# Reshaping a minibinder against NGG1p interacting factor NIF3

The binder covered a surface of NIF3 formed by two helical stretches, rich in alanine and valine, and an adjoining loop with exposed backbone groups and a pair of glutamates. All structures and binding effects described here were computed by a predictive model, and none was measured in the laboratory.

Target sequence: MYSLVFYVPETHLEVVKDAVFAVGGGQIGDYEKCCWQTLGQGQFKPTANATPFIGEAGGDVESVDEYRVEMVLKSELKVQVVTALKSAHPYEEVAYHLISIET

Starting minibinder, 93 residues: GRARRYREARESLLEELEENFGISEPLLPVFQNQLERLERAAERGDEKRARRAVRDFVELARFFNPDPDEEALEALFERLKENYSPELSFLFQ

Predicted complex (target, then binder):
Amino acid sequence: MYSLVFYVPETHLEVVKDAVFAVGGGQIGDYEKCCWQTLGQGQFKPTANATPFIGEAGGDVESVDEYRVEMVLKSELKVQVVTALKSAHPYEEVAYHLISIET
Amino acid sequence: GRARRYREARESLLEELEENFGISEPLLPVFQNQLERLERAAERGDEKRARRAVRDFVELARFFNPDPDEEALEALFERLKENYSPELSFLFQ
Repeated sequence: MYSLVFYVPETHLEVVKDAVFAVGGGQIGDYEKCCWQTLGQGQFKPTANATPFIGEAGGDVESVDEYRVEMVLKSELKVQVVTALKSAHPYEEVAYHLISIET
Repeated sequence: GRARRYREARESLLEELEENFGISEPLLPVFQNQLERLERAAERGDEKRARRAVRDFVELARFFNPDPDEEALEALFERLKENYSPELSFLFQ
């Protein structure tokens, strides 16, 4: 099993979640679309080489409202789930991580 | 204009994916995102990102269709080529 955490702006929250669910993310027994989400603030500073969705290359630190989304997935679905996440996400560089877990 | 042409191209391609490739509705935004990346890259003259967006679009159609029709995938690629050709002719030659 993996625990998946990703960060997404509100504008794409539901579409990214739905893409990840459609390929089997967030399944727990007979339940699907299982996740936890928390609205918070993220920050980043684009380097001179960045092509940012928000802010400017080489600009100041940007602070943005975004959701932290957490769910579990079966290990065999890793490639499909990560592919759906990255492909639906508005950002060129997607902030996410996986942690191997036992349940 | 260009914006209308791009919007009509996106709508047509997404409909084809759902009807002919068995792509479920929740996954259609995946493909819309690639087309929008392609369009932004085309507007900026960013050949590298445009090539990546075209490749990703076709590969995602294959990836999310467990039994892909290769003729349909080739037709999909030709549709991309036709709809975006004036700005992106370098991708297809």

In the starting design, binder helix 2 lay across the target helices and hydrogen-bonded to the loop backbone, while helix 3 rested around target T83. Each variant was made from the best design so far, the current lead, and compared with it.

## N33->E and F64->A

N33 in binder helix 2 hydrogen-bonded to the backbone of target S87 and H89, and F64 in helix 3 rested against target V23, T83 and A84. The variant was disfavored by the calculation and could not be placed reliably. Lost aromatic bulk or lost amide hydrogen-bond donation could explain this.

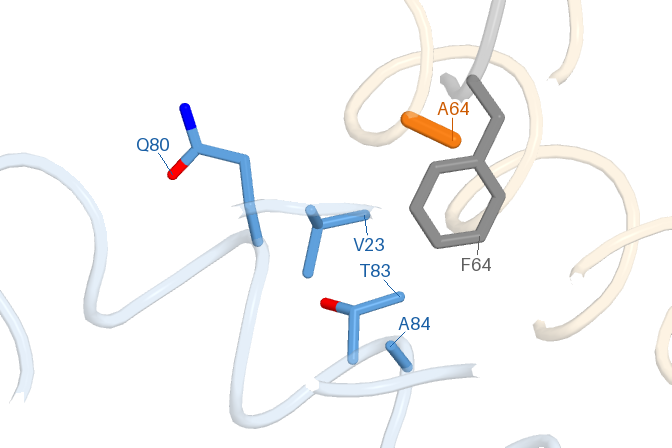
F64->A beside target V23, Q80, T83 and A84, with the old side chain gray, the new one orange and target residues blue. In every panel, a dashed line is a polar contact in that particular model; the text follows the consensus of the predictions, so the two can differ.

## L27->F and V30->I

In binder helix 2, L27 touched target A19, A22 and V23, while V30 met target S87 and A88. This pair scored far below the current lead, leaving the binding mode uncertain. Larger side chains may not have fitted where the helices approached closely.

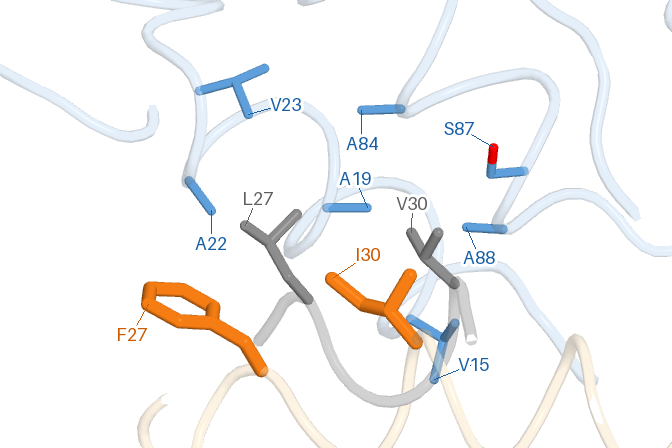
L27->F and V30->I with target A19, A22, V23, S87 and A88.

## R37->K and K48->E

Binder R37, in helix 2, hydrogen-bonded to the backbone of target H89 and Y91; K48, in helix 3, had no consistent partner. The variant was a poorer predicted binder. K37 bonded to the backbone of target K86 and H89, and binder L27 lost target A19 and V23. That shift may have outweighed gains such as a salt bridge from binder R44 to target E92, although the charge reversal could also have mattered.

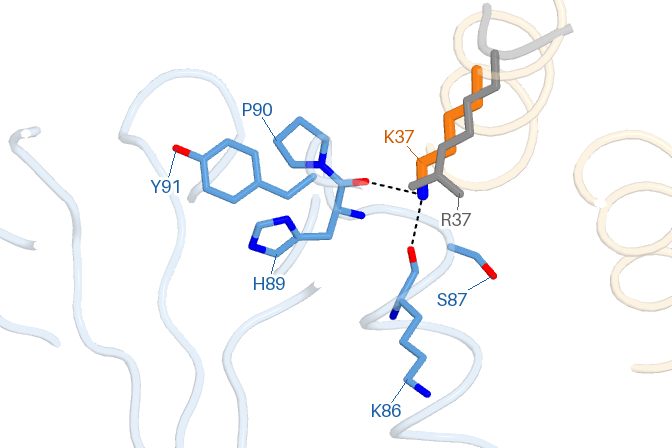
R37->K with target K86, H89 and Y91.

## R44->Q and L60->F

Binder R44, in helix 2, only grazed target T51, while L60, in helix 3, leaned on target S87. The variant underperformed badly in silico and yielded no dependable complex. Crowding by the ring and loss of positive charge near the acidic loop were both plausible causes.

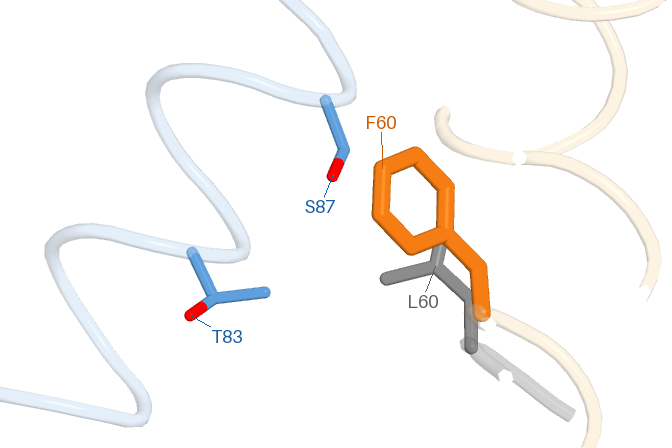
L60->F with target T83 and S87.

## F63->L

F63 in binder helix 3 lay against target V79, Q80 and T83. With leucine there, the design was expected to be a much weaker binder, and its placement was unresolved. The starting arrangement apparently depended on the ring's broad surface.

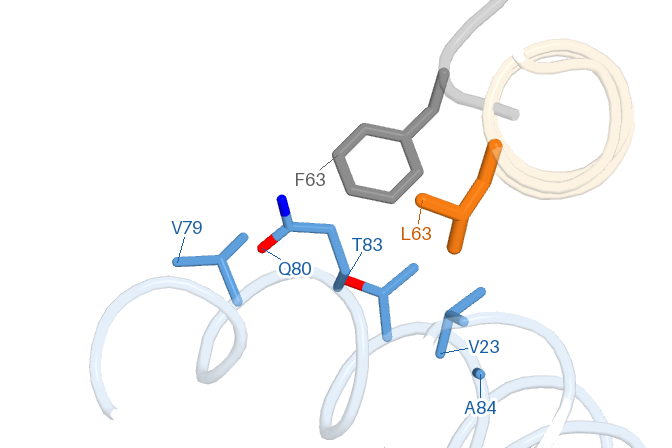
F63->L with target V79, Q80 and T83.

## V54->I and F63->I

Both changes lay in binder helix 3, where V54 had no stable target contact and F63 covered target V79, Q80 and T83. The calculation strongly disfavored the pair and gave no trustworthy interface. Losing the ring was again a likely cause, though I54 could have contributed.

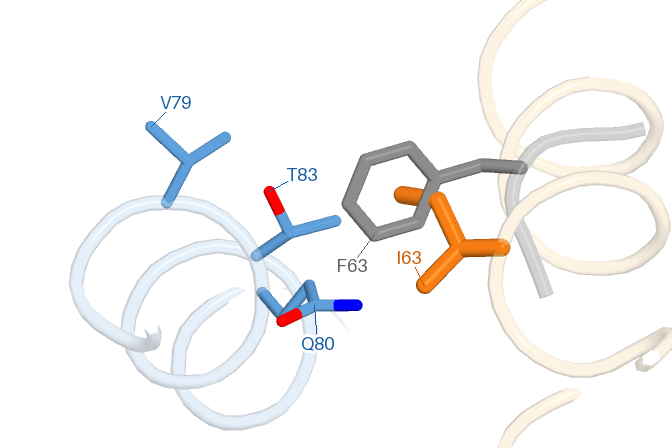
F63->I with target V79, Q80 and T83.

## F63->V and F64->W

These neighboring binder rings together spanned target V23, V79, Q80, T83 and A84. Replacing them gave a far poorer predicted binder, without a settled position on NIF3. Tryptophan may have fitted badly or simply failed to make up for the smaller valine.

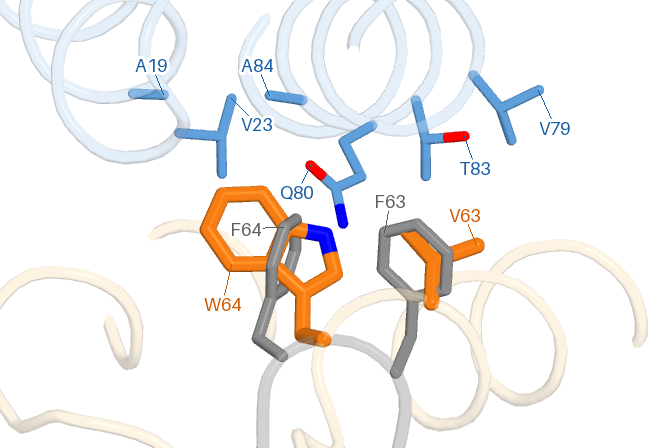
F63->V and F64->W with target V23, V79, Q80, T83 and A84.

## P29->E

P29, early in binder helix 2, touched target V15. The variant scored far below the current lead, and its contacts could not be assigned. Glutamate probably suited the nonpolar valine poorly, and proline may also have helped shape the start of the helix.

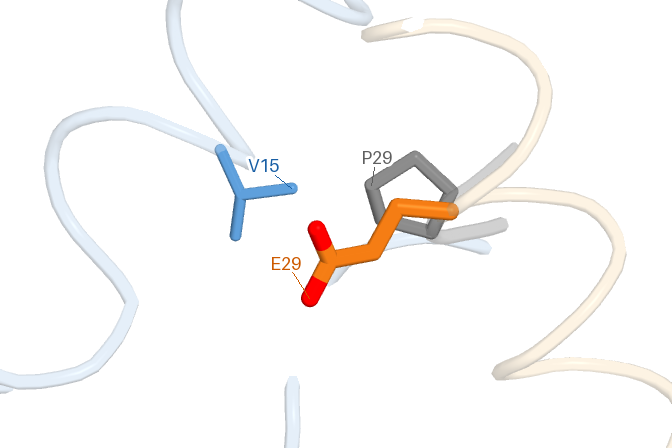
P29->E with target V15.

## L60->D and F64->Y

In binder helix 3, L60 contacted target S87, and F64 contacted target V23, T83 and A84. Much weaker binding was expected of this variant, for which no convincing complex emerged. Burying aspartate's charge was a plausible cost, but its effect could not be separated from that of tyrosine.

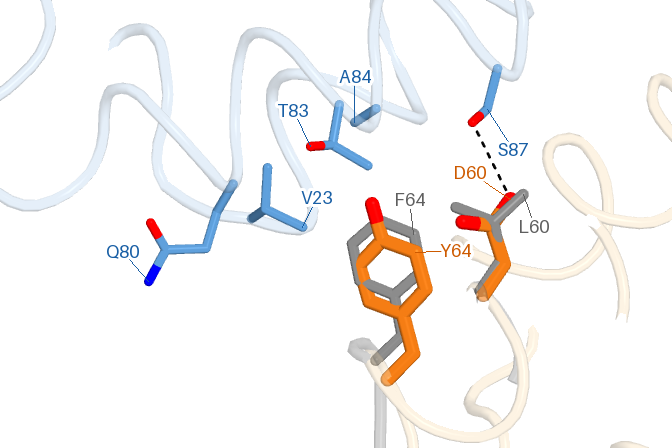
L60->D and F64->Y with target V23, T83, A84 and S87.

## P26->Y and F64->N

Binder loop residue P26 sat against target D18, and binder F64 covered target V23, T83 and A84. The pair was heavily disfavored by the calculation, with no reliable geometry. Asparagine may have removed hydrophobic packing, while replacing proline may have loosened the loop.

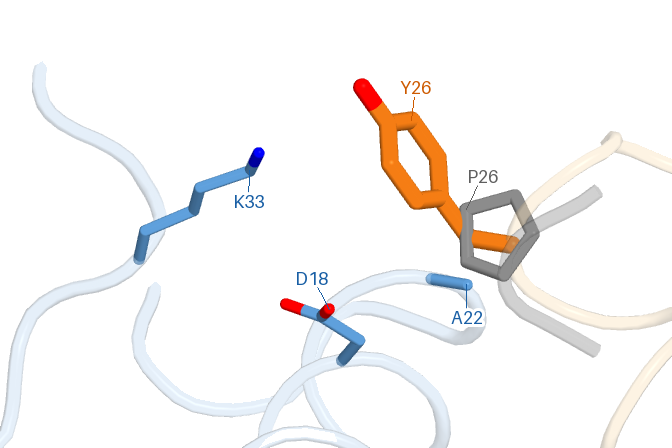
P26->Y with target D18, A22 and K33.

## Q34->K and R49->H

Q34 in binder helix 2 hydrogen-bonded to the backbone of target S87. R49 in helix 3 bonded to target T51 and formed a salt bridge with target E92. The variant underperformed in silico, and its orientation was unclear. Mostly neutral histidine would be a poor salt-bridge partner, and lysine might not reproduce glutamine's hydrogen bond.

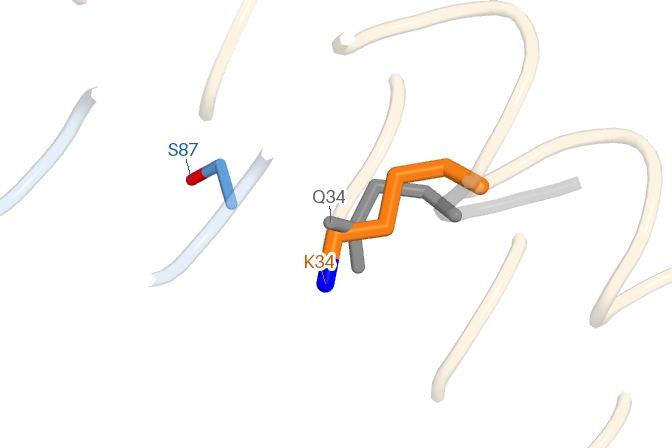
Q34->K with target S87.

## E59->L

E59 in binder helix 3 had no persistent target contact. The leucine variant was a better predicted binder and became the current lead. L59 also lacked a steady partner, but the interface shifted. Binder L27 traded target A19 and V23 for D18, which binder P26 released; binder Q34 settled against target S87, and binder R37 reached the backbone of target K86. Direct contacts did not explain the gain, though leucine may have steadied helix 3.

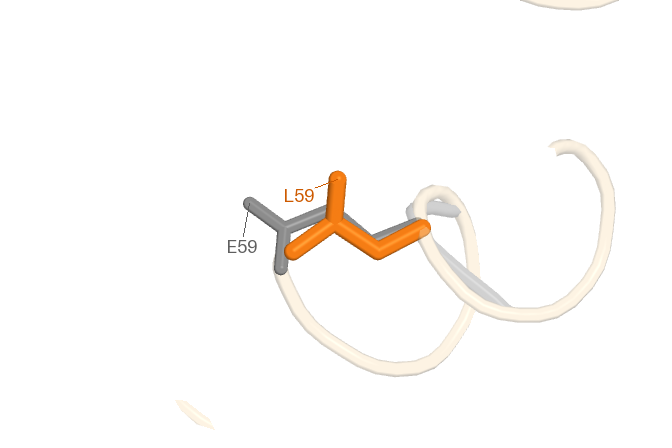
E59->L, with the old binder laid onto the new pose and no target residue near enough to draw.

## F63->L and F64->Y

In the current lead, binder F63 touched target Q80 and T83, while F64 touched target A19, A22, V23 and A84. The pair was favored by the calculation, and both changes were carried forward. L63 met target V23 and Q80. Y64 lay against target A19, A22 and V23 and hydrogen-bonded to the A19 backbone.

Both changes had appeared in much poorer predicted binders, F63->L on its own. The shift accompanying E59->L may have positioned tyrosine to use its hydroxyl, making the neighboring ring dispensable.

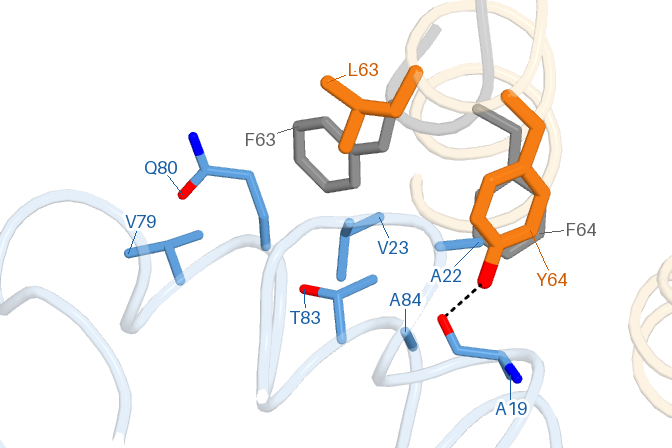
F63->L and F64->Y with target A19, A22, V23 and Q80.

## R37->H

Binder R37 now hydrogen-bonded to the backbone of target K86, H89 and Y91. The histidine variant scored about level with the current lead and was not kept. H37 retained the H89 bond and touched target P90, while binder V30 gained target A19 and binder N33 engaged target A88. These additions may have offset the lost bonds.

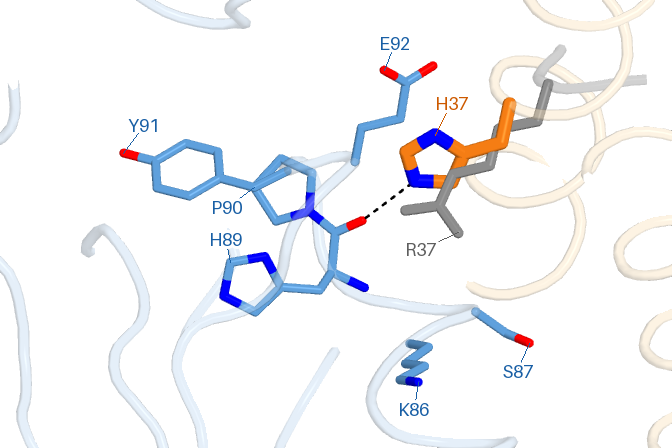
R37->H with target K86, H89, P90 and Y91.

## R37->H and A53->Y

The same change at backbone-binding R37 was paired with one at A53, a binder helix 3 residue with no regular target contact. This variant outperformed the current lead in silico and replaced it. H37 bonded to the backbone of target H89 and nestled against P90, Y91 and E92, although binder R40 lost its salt bridge to E92. Y53 only brushed target E92. Since histidine alone was neutral, tyrosine appeared to make the difference in this setting, perhaps by helping seat H37 against the loop.

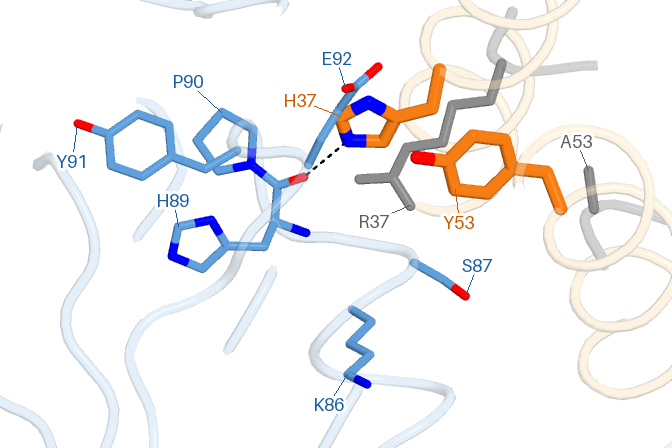
R37->H and A53->Y with target H89, P90, Y91 and E92.

## L80->V

L80 in binder helix 4 made no lasting contact with NIF3. Predicted binding was essentially unchanged, and the current lead stayed. V80 found no partner either, and binder R44 lost its packing against target T51. Trimming a side chain outside the interface seemed to matter little.

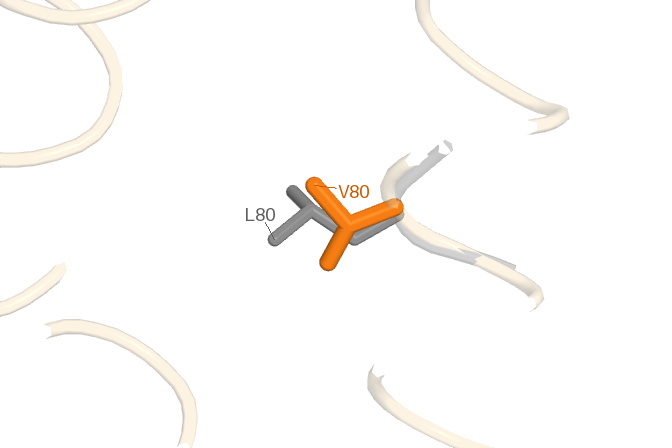
L80->V, with no target residue near enough to draw.

## The resulting design

The best design combined R37->H, A53->Y, E59->L, F63->L and F64->Y. It was a far better predicted binder than the start, with a confidently modelled interface.

Final sequence: GRARRYREARESLLEELEENFGISEPLLPVFQNQLEHLERAAERGDEKRARRYVRDFVLLARLYNPDPDEEALEALFERLKENYSPELSFLFQ

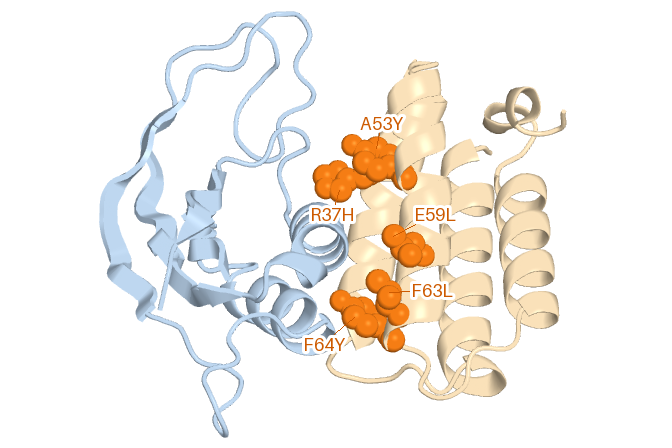
The final complex, with the target pale blue, the binder pale orange and side chains that differ from the start as orange spheres.

## What NIF3 wanted from a binder

Over the target helices, the predictions favored fitted nonpolar side chains: binder L27 and V30 against target alanines, L59 and L60 against target T83, and L63 against target V23. Binder Y64 added an aromatic ring able to hydrogen-bond to the backbone of target A19. Along the target loop, the favored design used backbone-binding groups at N33 and H37, the latter accompanied by Y53. Binder Q34 bonded to target S87, while binder R44 and R49 supplied positive charge near target E92 and E93.

The predictions argued against glutamate at binder position 29 and, less certainly because changes were paired, against extra bulk at 27 and 30, a ring or an acid at 60, and small residues at 64. Removing the ring at 63 was favored only alongside L59 and Y64, so a disfavored change could merit another test once the interface had shifted.